The target is the hydrogenase maturation protease from Clostridia, and the binder is a 64-residue minibinder.

Target sequence: MNKKVIAIGNRFMQDDGIALVVGKRIRELMVEKGVDVIISEADMNSCIEDIQPGDEVYVMDSTYYGILPGSITFSSLKSKKDKKYIASSMNGFKLMNTLMLYKKRLKVFFIGIEIASIEMKEGISKTLASKMDDICNHIIKLIL
Starting binder sequence: NRRRRKIEELEILANAAERYEFHVYQRLERMPGGDEETIEKIIQRMKRIDEQIAEKILEVLKEA

Predicted structure:
Amino acid sequence: MNKKVIAIGNRFMQDDGIALVVGKRIRELMVEKGVDVIISEADMNSCIEDIQPGDEVYVMDSTYYGILPGSITFSSLKSKKDKKYIASSMNGFKLMNTLMLYKKRLKVFFIGIEIASIEMKEGISKTLASKMDDICNHIIKLIL
Amino acid sequence: NRRRRKIEELEILANAAERYEFHVYQRLERMPGGDEETIEKIIQRMKRIDEQIAEKILEVLKEA
Repeated sequence: MNKKVIAIGNRFMQDDGIALVVGKRIRELMVEKGVDVIISEADMNSCIEDIQPGDEVYVMDSTYYGILPGSITFSSLKSKKDKKYIASSMNGFKLMNTLMLYKKRLKVFFIGIEIASIEMKEGISKTLASKMDDICNHIIKLIL
Repeated sequence: NRRRRKIEELEILANAAERYEFHVYQRLERMPGGDEETIEKIIQRMKRIDEQIAEKILEVLKEA
């Protein structure tokens, strides 16, 4: 098994939970296709222990770039310069840096999902919920 | 396990402020400087969000 998805977010912060929701929705199909899906809300260190040399790792997180909500940002992380402009959060940035240092033969990709709003409220916004199928389908095509 | 879920919830709440602040940073970095009114609204939201997170943490702690 050589493809892994790490979904990062916070379920208490509205759309900052979007990658967690997407990860849960696509997990059954991903597992069927031999792709592990790891949901990471608090403990980032346990995600790393399951990763093997030669794995393709997709770090999935929310972004707040000011572009159309539900837009997908996809990038390959080949150098330190590429990391600077792609990381969407401090936790995602820390994870990508750790992966690049700890297991040097990894292929690491970033999948960013643009939020509509972020508040102290459980559950994604109606805006993102209305786009859920499109978001999931796009991400499935990027990974599979 | 009720105690384990409580500890996990507190950890997620403690991380919420950092994630919100990073998203604010992303947004501000991509805004051309000069819209002072919009920046002030963002800062006021940060303060309100920090207060809400703190209130939720206290609420969870009281659920002994």

Every structure and every binding outcome described here was computed by a prediction model; none was measured in a lab.

### Design 1: Gln26→Arg

The first replacement was Gln26→Arg, in the binder's first helix. The glutamine side chain hydrogen-bonded to the backbone of the target's Tyr64 and Ala87, and packed on Tyr65 and Ser88. With the arginine in place, the binder was predicted to bind the target more readily than the starting design, so the change was kept. The new side chain hydrogen-bonded to the backbone of the target's Lys84 instead. Arginine is longer and can reach further, but it made fewer contacts than glutamine had, so the contacts don't really explain the gain.

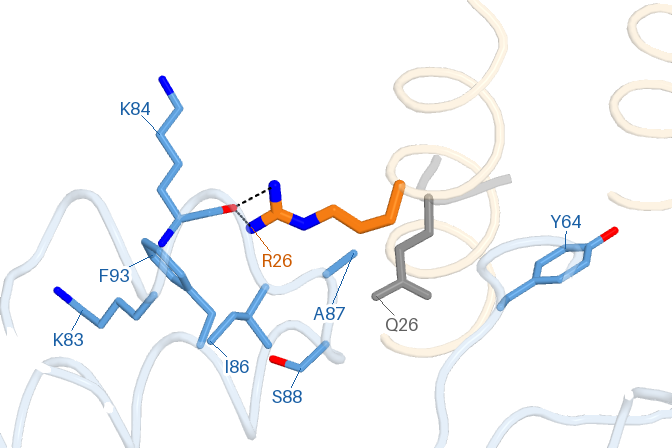
Gln26→Arg, with the old side chain in gray, the new one in orange and target residues, including Tyr64, Lys84, Ala87 and Ser88, in blue. Only one of the repeated predictions is pictured each time, with dashes for its possible hydrogen bonds; the text counts only contacts that most of the models share.

### Design 2: Asn15→Asp

Next came Asn15→Asp, also in helix 1. The asparagine side chain hydrogen-bonded to the backbone of the target's Glu41 and to Asn91. Relative to the best design so far, the replacement was predicted to make the interaction with the target stronger, and it was carried forward. Asp15 hydrogen-bonded to the target's Asn10 and Asn91, giving up the link to Glu41. A likely reason is that a negatively charged side chain suits two polar asparagines better than it suits the neighborhood of an acidic glutamate.

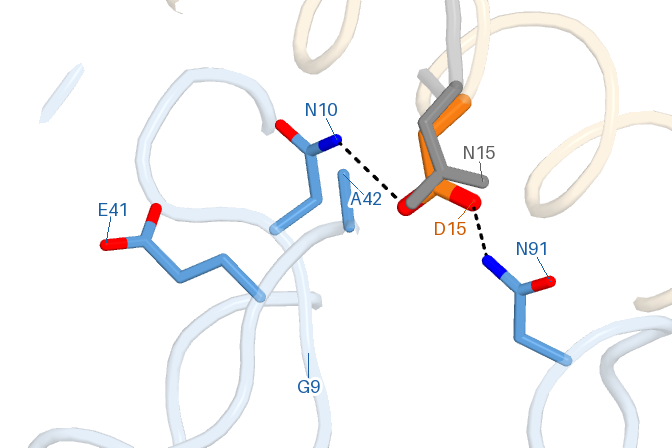
Asn15→Asp beside the target's Asn10, Glu41 and Asn91.

### Design 3: Tyr20→Phe, Arg45→Ile and Ile53→Val

This design made three replacements at once. In helix 1, Tyr20 packed on the target's Ile118. In helix 2, Arg45 hydrogen-bonded to the backbone of Ile118 and formed a salt bridge with Glu119, while Ile53 packed on the target's Met13 and Met120. The predicted effect on the binder's hold was a much looser grip, and all three were dropped. Phe20 still packed on Ile118 and added Tyr64, Ile45 packed on Ile118 alone, and Val53 had no steady contact. Losing the charge pair with Glu119 probably hurt, but the three changes can't be separated here.

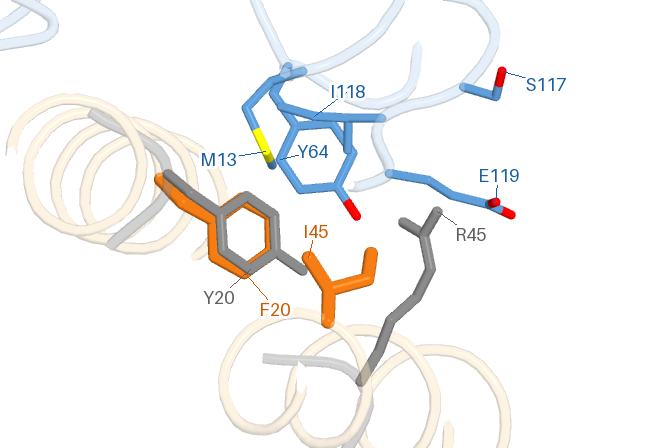
Tyr20→Phe and Arg45→Ile near the target's Tyr64, Ile118 and Glu119.

### Design 4: Leu13→Met, Arg30→Val and Ile53→Met

Again three positions changed. The binder's Leu13 packed on the target's Phe12, Arg30 on Tyr65, and Ile53 on the target's Met13 and Met120. For binding to the target, the trio was predicted to be strongly detrimental, and the best design so far stood. The binder's new Met13 left Phe12 for the target's Met120, Val30 stayed on Tyr65, and Met53 kept only Met120. The greasy contacts were rearranged, perhaps into a poorer fit, but no single replacement can be blamed.

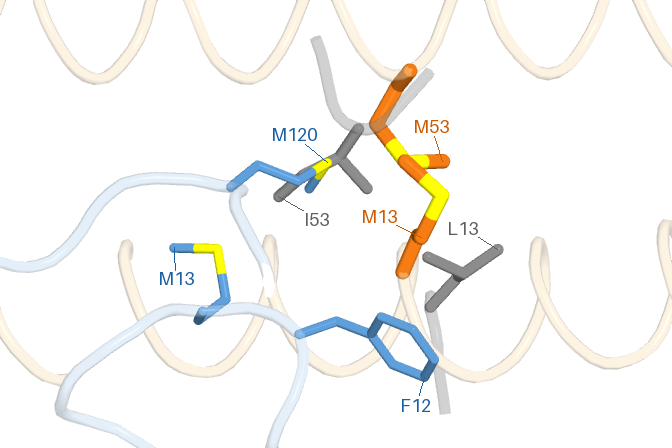
Leu13→Met and Ile53→Met around the target's Phe12, Met13 and Met120.

### Design 5: Glu11→Asp

Glu11→Asp shortened an acidic side chain in helix 1 that only grazed the target's Ala42. With it, the binder was predicted to bind the target about as before, and the replacement was not adopted. Asp11 grazed Ala42 in the same way, though the binder's Asp15 lost its hydrogen bond to the target's Asn10. The charge was unchanged and the contact slight to begin with, which probably explains the small effect.

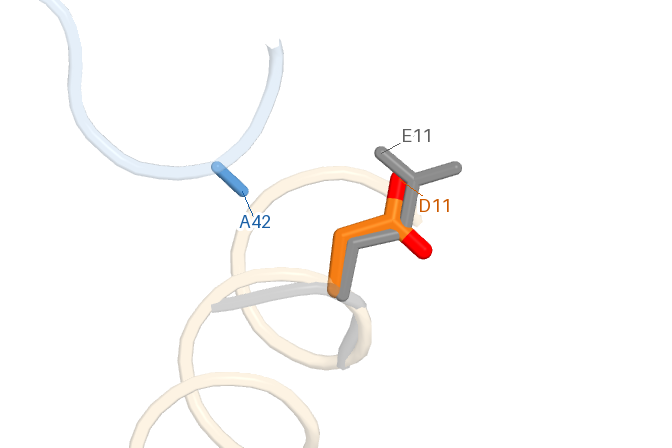
Glu11→Asp next to the target's Ala42.

### Design 6: Arg45→Leu

Position 45 was now changed alone. Arg45 still hydrogen-bonded to the backbone of the target's Ile118 and paired with the charge on Glu119. Relative to the best design so far, Arg45→Leu was predicted to make the interaction weaker, and arginine stayed. Leu45 had only a light touch on Ile118. An uncharged side chain cannot form a salt bridge with Glu119, which is the likeliest reason for the loss.

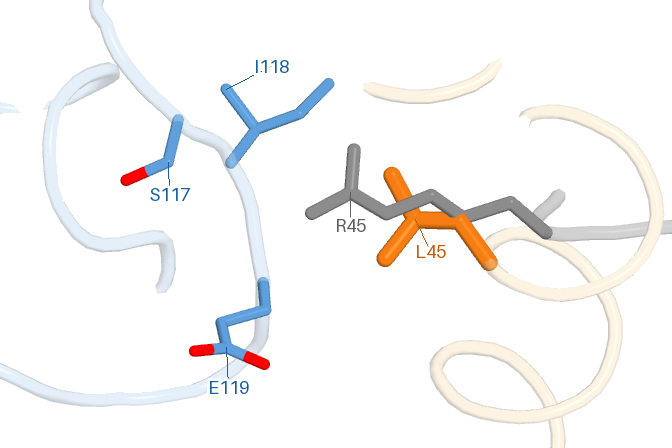
Arg45→Leu near the target's Ile118 and Glu119.

### Design 7: Arg27→Lys

In helix 1, Arg27 lay against the target's Tyr64, Tyr65 and Gly66. Arg27→Lys kept the positive charge but changed the shape of the side chain. The predicted hold on the target became looser, and the replacement was dropped. Lys27 packed on Tyr64 only. Since the charge was the same, the loss probably comes from arginine's broader, flatter end group covering more of this tyrosine-rich surface.

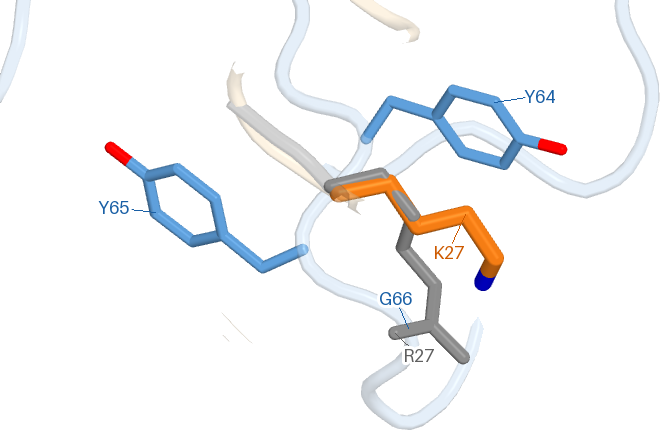
Arg27→Lys against the target's Tyr64, Tyr65 and Gly66.

### Design 8: Ala16→Glu

Ala16, a small residue in helix 1, packed on the target's Met13. For binding to the target, Ala16→Glu was predicted to be strongly detrimental, and alanine was kept. Glu16 did gain hydrogen bonds to the target's Asn10 and Tyr64 and still packed on Met13, but it also sat close to Asp16 of the target, and the whole binder shifted. Two negative charges repel, and the longer side chain needs room that alanine didn't, so either could be behind the loss.

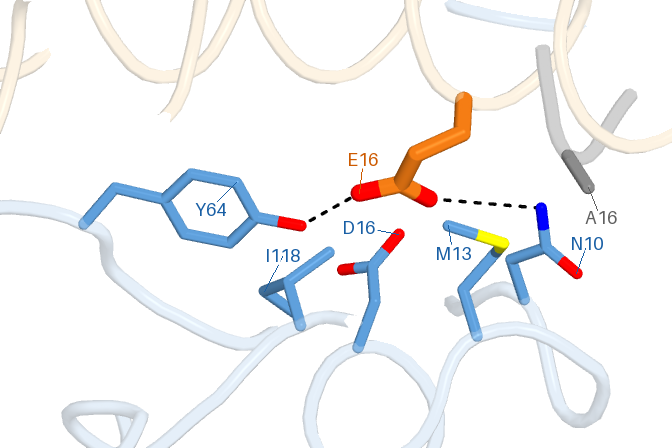
Ala16→Glu among the target's Asn10, Met13, Asp16 and Tyr64.

### Design 9: Arg19→Lys

Arg19, in the middle of helix 1, formed salt bridges with the target's Asp16 and Asp61, hydrogen-bonded to Ser62 and Ser89, and packed on Gly9 and Ser89. With Arg19→Lys, the binder was predicted to bind the target far less readily, so arginine stayed. The model no longer placed the binder with confidence, leaving no reliable new contacts to read. Lysine is also positive, so charge alone seems not to be enough; arginine's larger group, able to make more hydrogen bonds, probably matters.

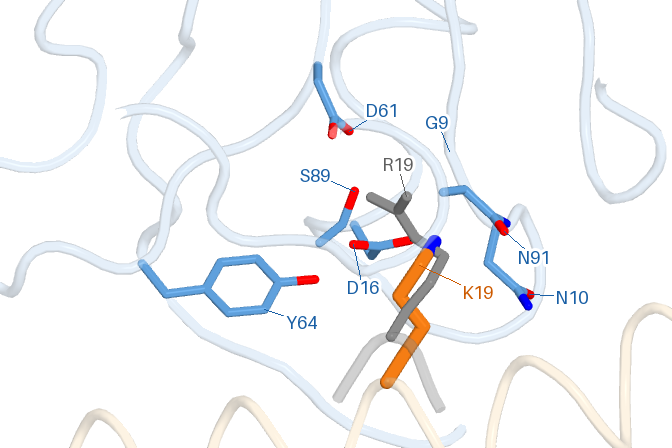
Arg19→Lys facing the target's Asp16, Asp61 and Ser89.

### Design 10: Arg27→Asp

Position 27 came up again, this time with a reversed charge: Arg27→Asp. The arginine still packed on the target's Tyr64, Tyr65 and Gly66. Relative to the best design so far, the interaction was predicted to be much weaker, and the change was rejected. Asp27 had no steady contact, and the binder's nearby His23 lost its hydrogen bonds to the target's Asp16 and Ser62. A short acidic side chain probably can't cover the tyrosines as arginine does.

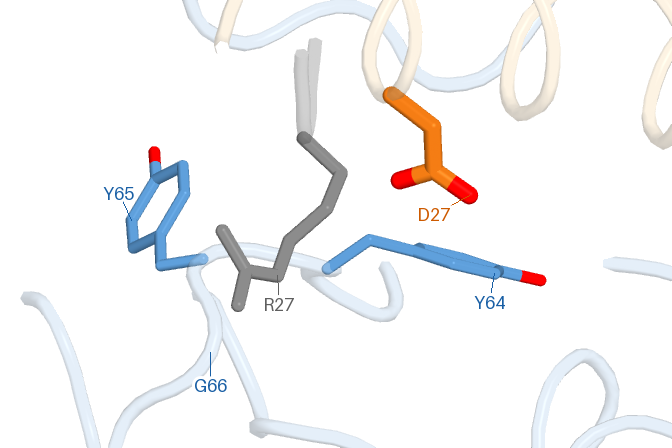
Arg27→Asp by the target's Tyr64, Tyr65 and Gly66.

### Design 11: Arg19→Glu

Arg19→Glu put a negative charge where arginine had paired with the target's Asp16 and Asp61. The predicted hold on the target became far looser, and arginine was retained. Glu19 turned to Met90 and Asn91, packing on both and hydrogen-bonding there, while the binder's His23 lost its packing on Ser62, Thr63 and Ile118. Repulsion between the glutamate and the two aspartates is the likely cause, and the new hydrogen bonds evidently didn't make up for it in the prediction.

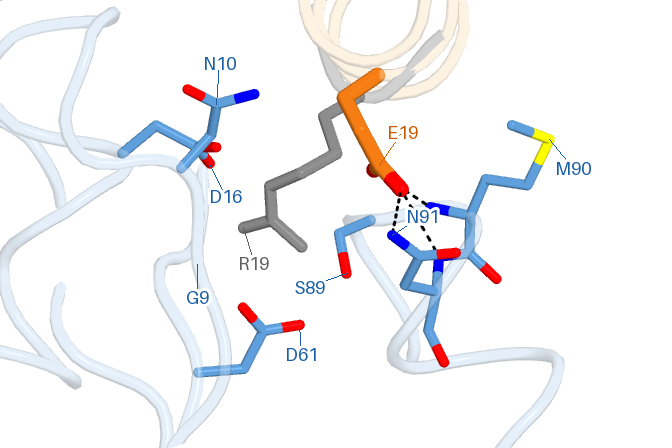
Arg19→Glu near the target's Asp16, Asp61, Met90 and Asn91.

### Design 12: Phe22→Asp

Phe22, in helix 1, packed on the target's Ser88, Ser89 and Met90. For binding to the target, Phe22→Asp was predicted to be roughly neutral, and it was not carried forward. Asp22 touched only Met90. Losing an aromatic ring would often cost more; the polar serines may make this spot tolerant, but the contacts don't settle it.

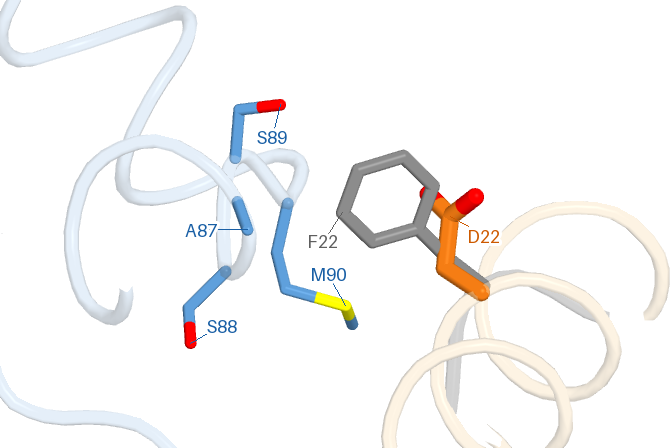
Phe22→Asp beside the target's Ser88, Ser89 and Met90.

### Design 13: Phe22→Met, Arg27→Pro and Arg30→Val

Three helix 1 residues changed together: Phe22, on the target's Ser88, Ser89 and Met90; Arg27, on Tyr64, Tyr65 and Gly66; and Arg30, on Tyr65. The resulting binder was predicted to bind the target far less readily, and none of the three was kept. The model gave no trustworthy placement, so there are no new contacts to compare. Proline tends to break helices, which makes Arg27→Pro a reasonable suspect, though nothing here isolates it.

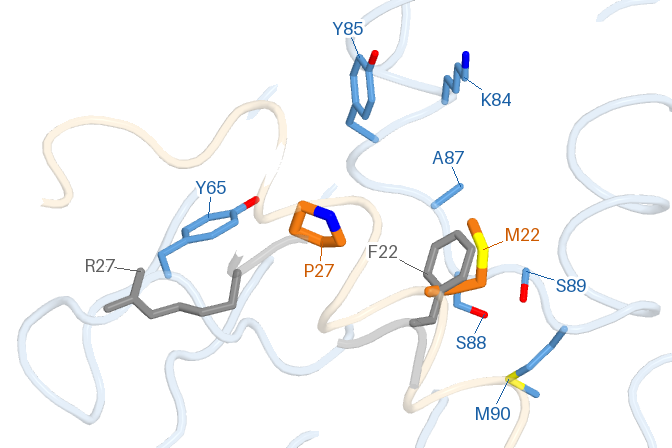
Phe22→Met and Arg27→Pro near the target's Tyr65, Ser88, Ser89 and Met90.

### Design 14: Tyr25→Arg, Pro32→Lys and Arg45→Lys

Tyr25 in helix 1 and Pro32 in the loop had no steady contact with the target. Arg45 had its hydrogen bond to the backbone of Ile118 and its salt bridge with Glu119. Relative to the best design so far, the three replacements together were predicted to make the interaction stronger, and all were carried forward. Lys45 kept both of arginine's links, as its matching charge would allow, while Arg25 and Lys32 still touched nothing steadily. The contacts don't show which change helped.

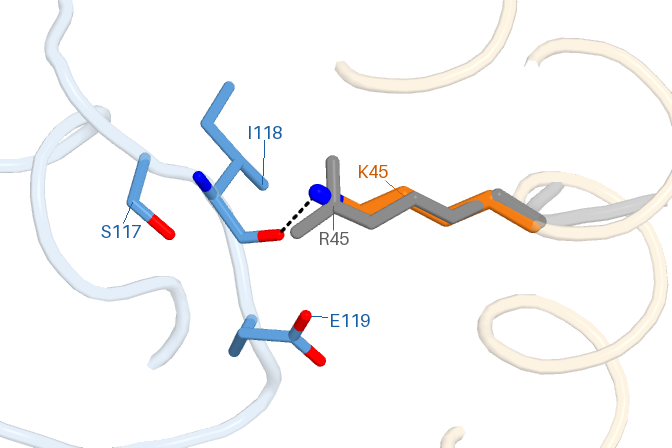
Arg45→Lys by the target's Ile118 and Glu119.

### Design 15: Asp15→His, His23→Tyr and Arg30→His

Asp15 hydrogen-bonded to the target's Asn10 and Asn91. His23 hydrogen-bonded to Asp16 and Ser62 and packed on Thr63, Tyr64 and Ile118. Arg30 packed on Tyr65. With all three replaced, the predicted hold was far looser, and the best design so far was unchanged. His15 merely brushed Asn10, and His30 stayed on Tyr65. Tyr23 kept both hydrogen bonds but lost Thr63 and Ile118. The weakened contacts at position 15 and the bulkier ring at 23 may both have contributed.

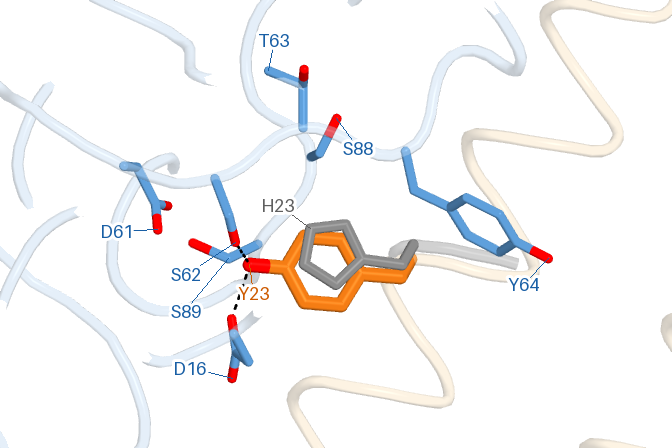
His23→Tyr among the target's Asp16, Ser62, Thr63 and Tyr64.

### Design 16: His23→Trp

The last design changed His23 alone, from the same hydrogen bonds to Asp16 and Ser62 and the same packing on Thr63, Tyr64 and Ile118. For binding to the target, His23→Trp was predicted to be strongly detrimental, and histidine stayed. Trp23 packed widely, on Asp16, Ser62, Tyr64, Ser88 and Ile118, and hydrogen-bonded to the backbone of Ser88, but lost the hydrogen bonds to Asp16 and Ser62. Tryptophan is much larger than histidine, so it probably crowds this site.

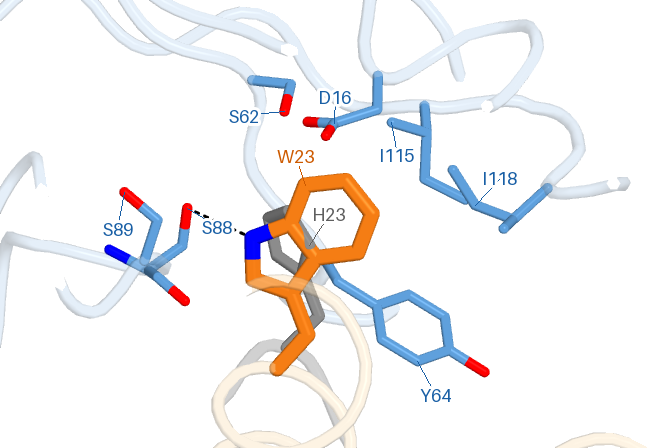
His23→Trp around the target's Asp16, Ser62, Tyr64 and Ser88.

### The final design

The best design overall is the one reached at design 14, carrying Asn15→Asp, Tyr25→Arg, Gln26→Arg, Pro32→Lys and Arg45→Lys. It was predicted to bind far better than the starting design.

Final binder sequence: NRRRRKIEELEILADAAERYEFHVRRRLERMKGGDEETIEKIIQKMKRIDEQIAEKILEVLKEA

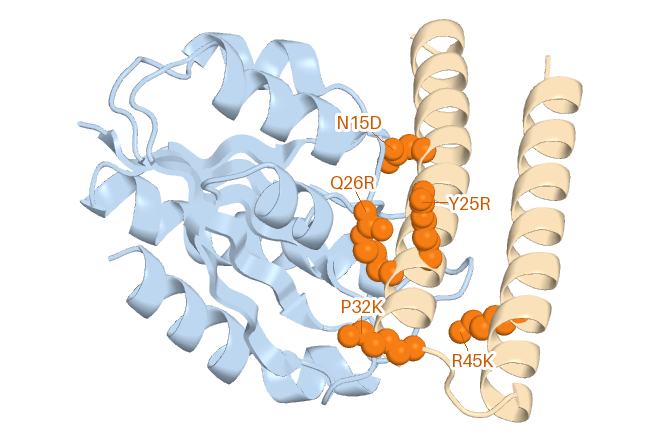
The whole final complex, with the target in pale blue, the binder in pale orange and the side chains that differ from the start as orange spheres.

### What this target wants from a binder

The predictions favor arginine at binder position 19, facing the target's Asp16 and Asp61; neither lysine nor glutamate could stand in. They favor arginine at 27 too, spread over Tyr64, Tyr65 and Gly66. Position 45 calls for a positive side chain near Glu119: leucine alone weakened the prediction, while lysine was accepted as part of a winning set.

Histidine looks best at 23, where larger aromatic rings did badly, though tyrosine was tried only alongside other changes. Aspartate suits 15, beside the target's asparagines, and a small residue suits 16, where glutamate brought both bulk and a clash of charge with Asp16.

Leu13 and Ile53 supply greasy contacts to Phe12, Met13 and Met120. Sets of changes that included them fared poorly, so keeping them is the cautious choice, not a proven need. Positions 11 and 22 each tolerated aspartate. The gain from arginine at 26 remains unexplained, since its hydrogen bond to Lys84 doesn't appear in the final model.

Above all, the predictions advise against placing negative charge near Asp16 and Asp61, or trading away the arginines at 19 and 27.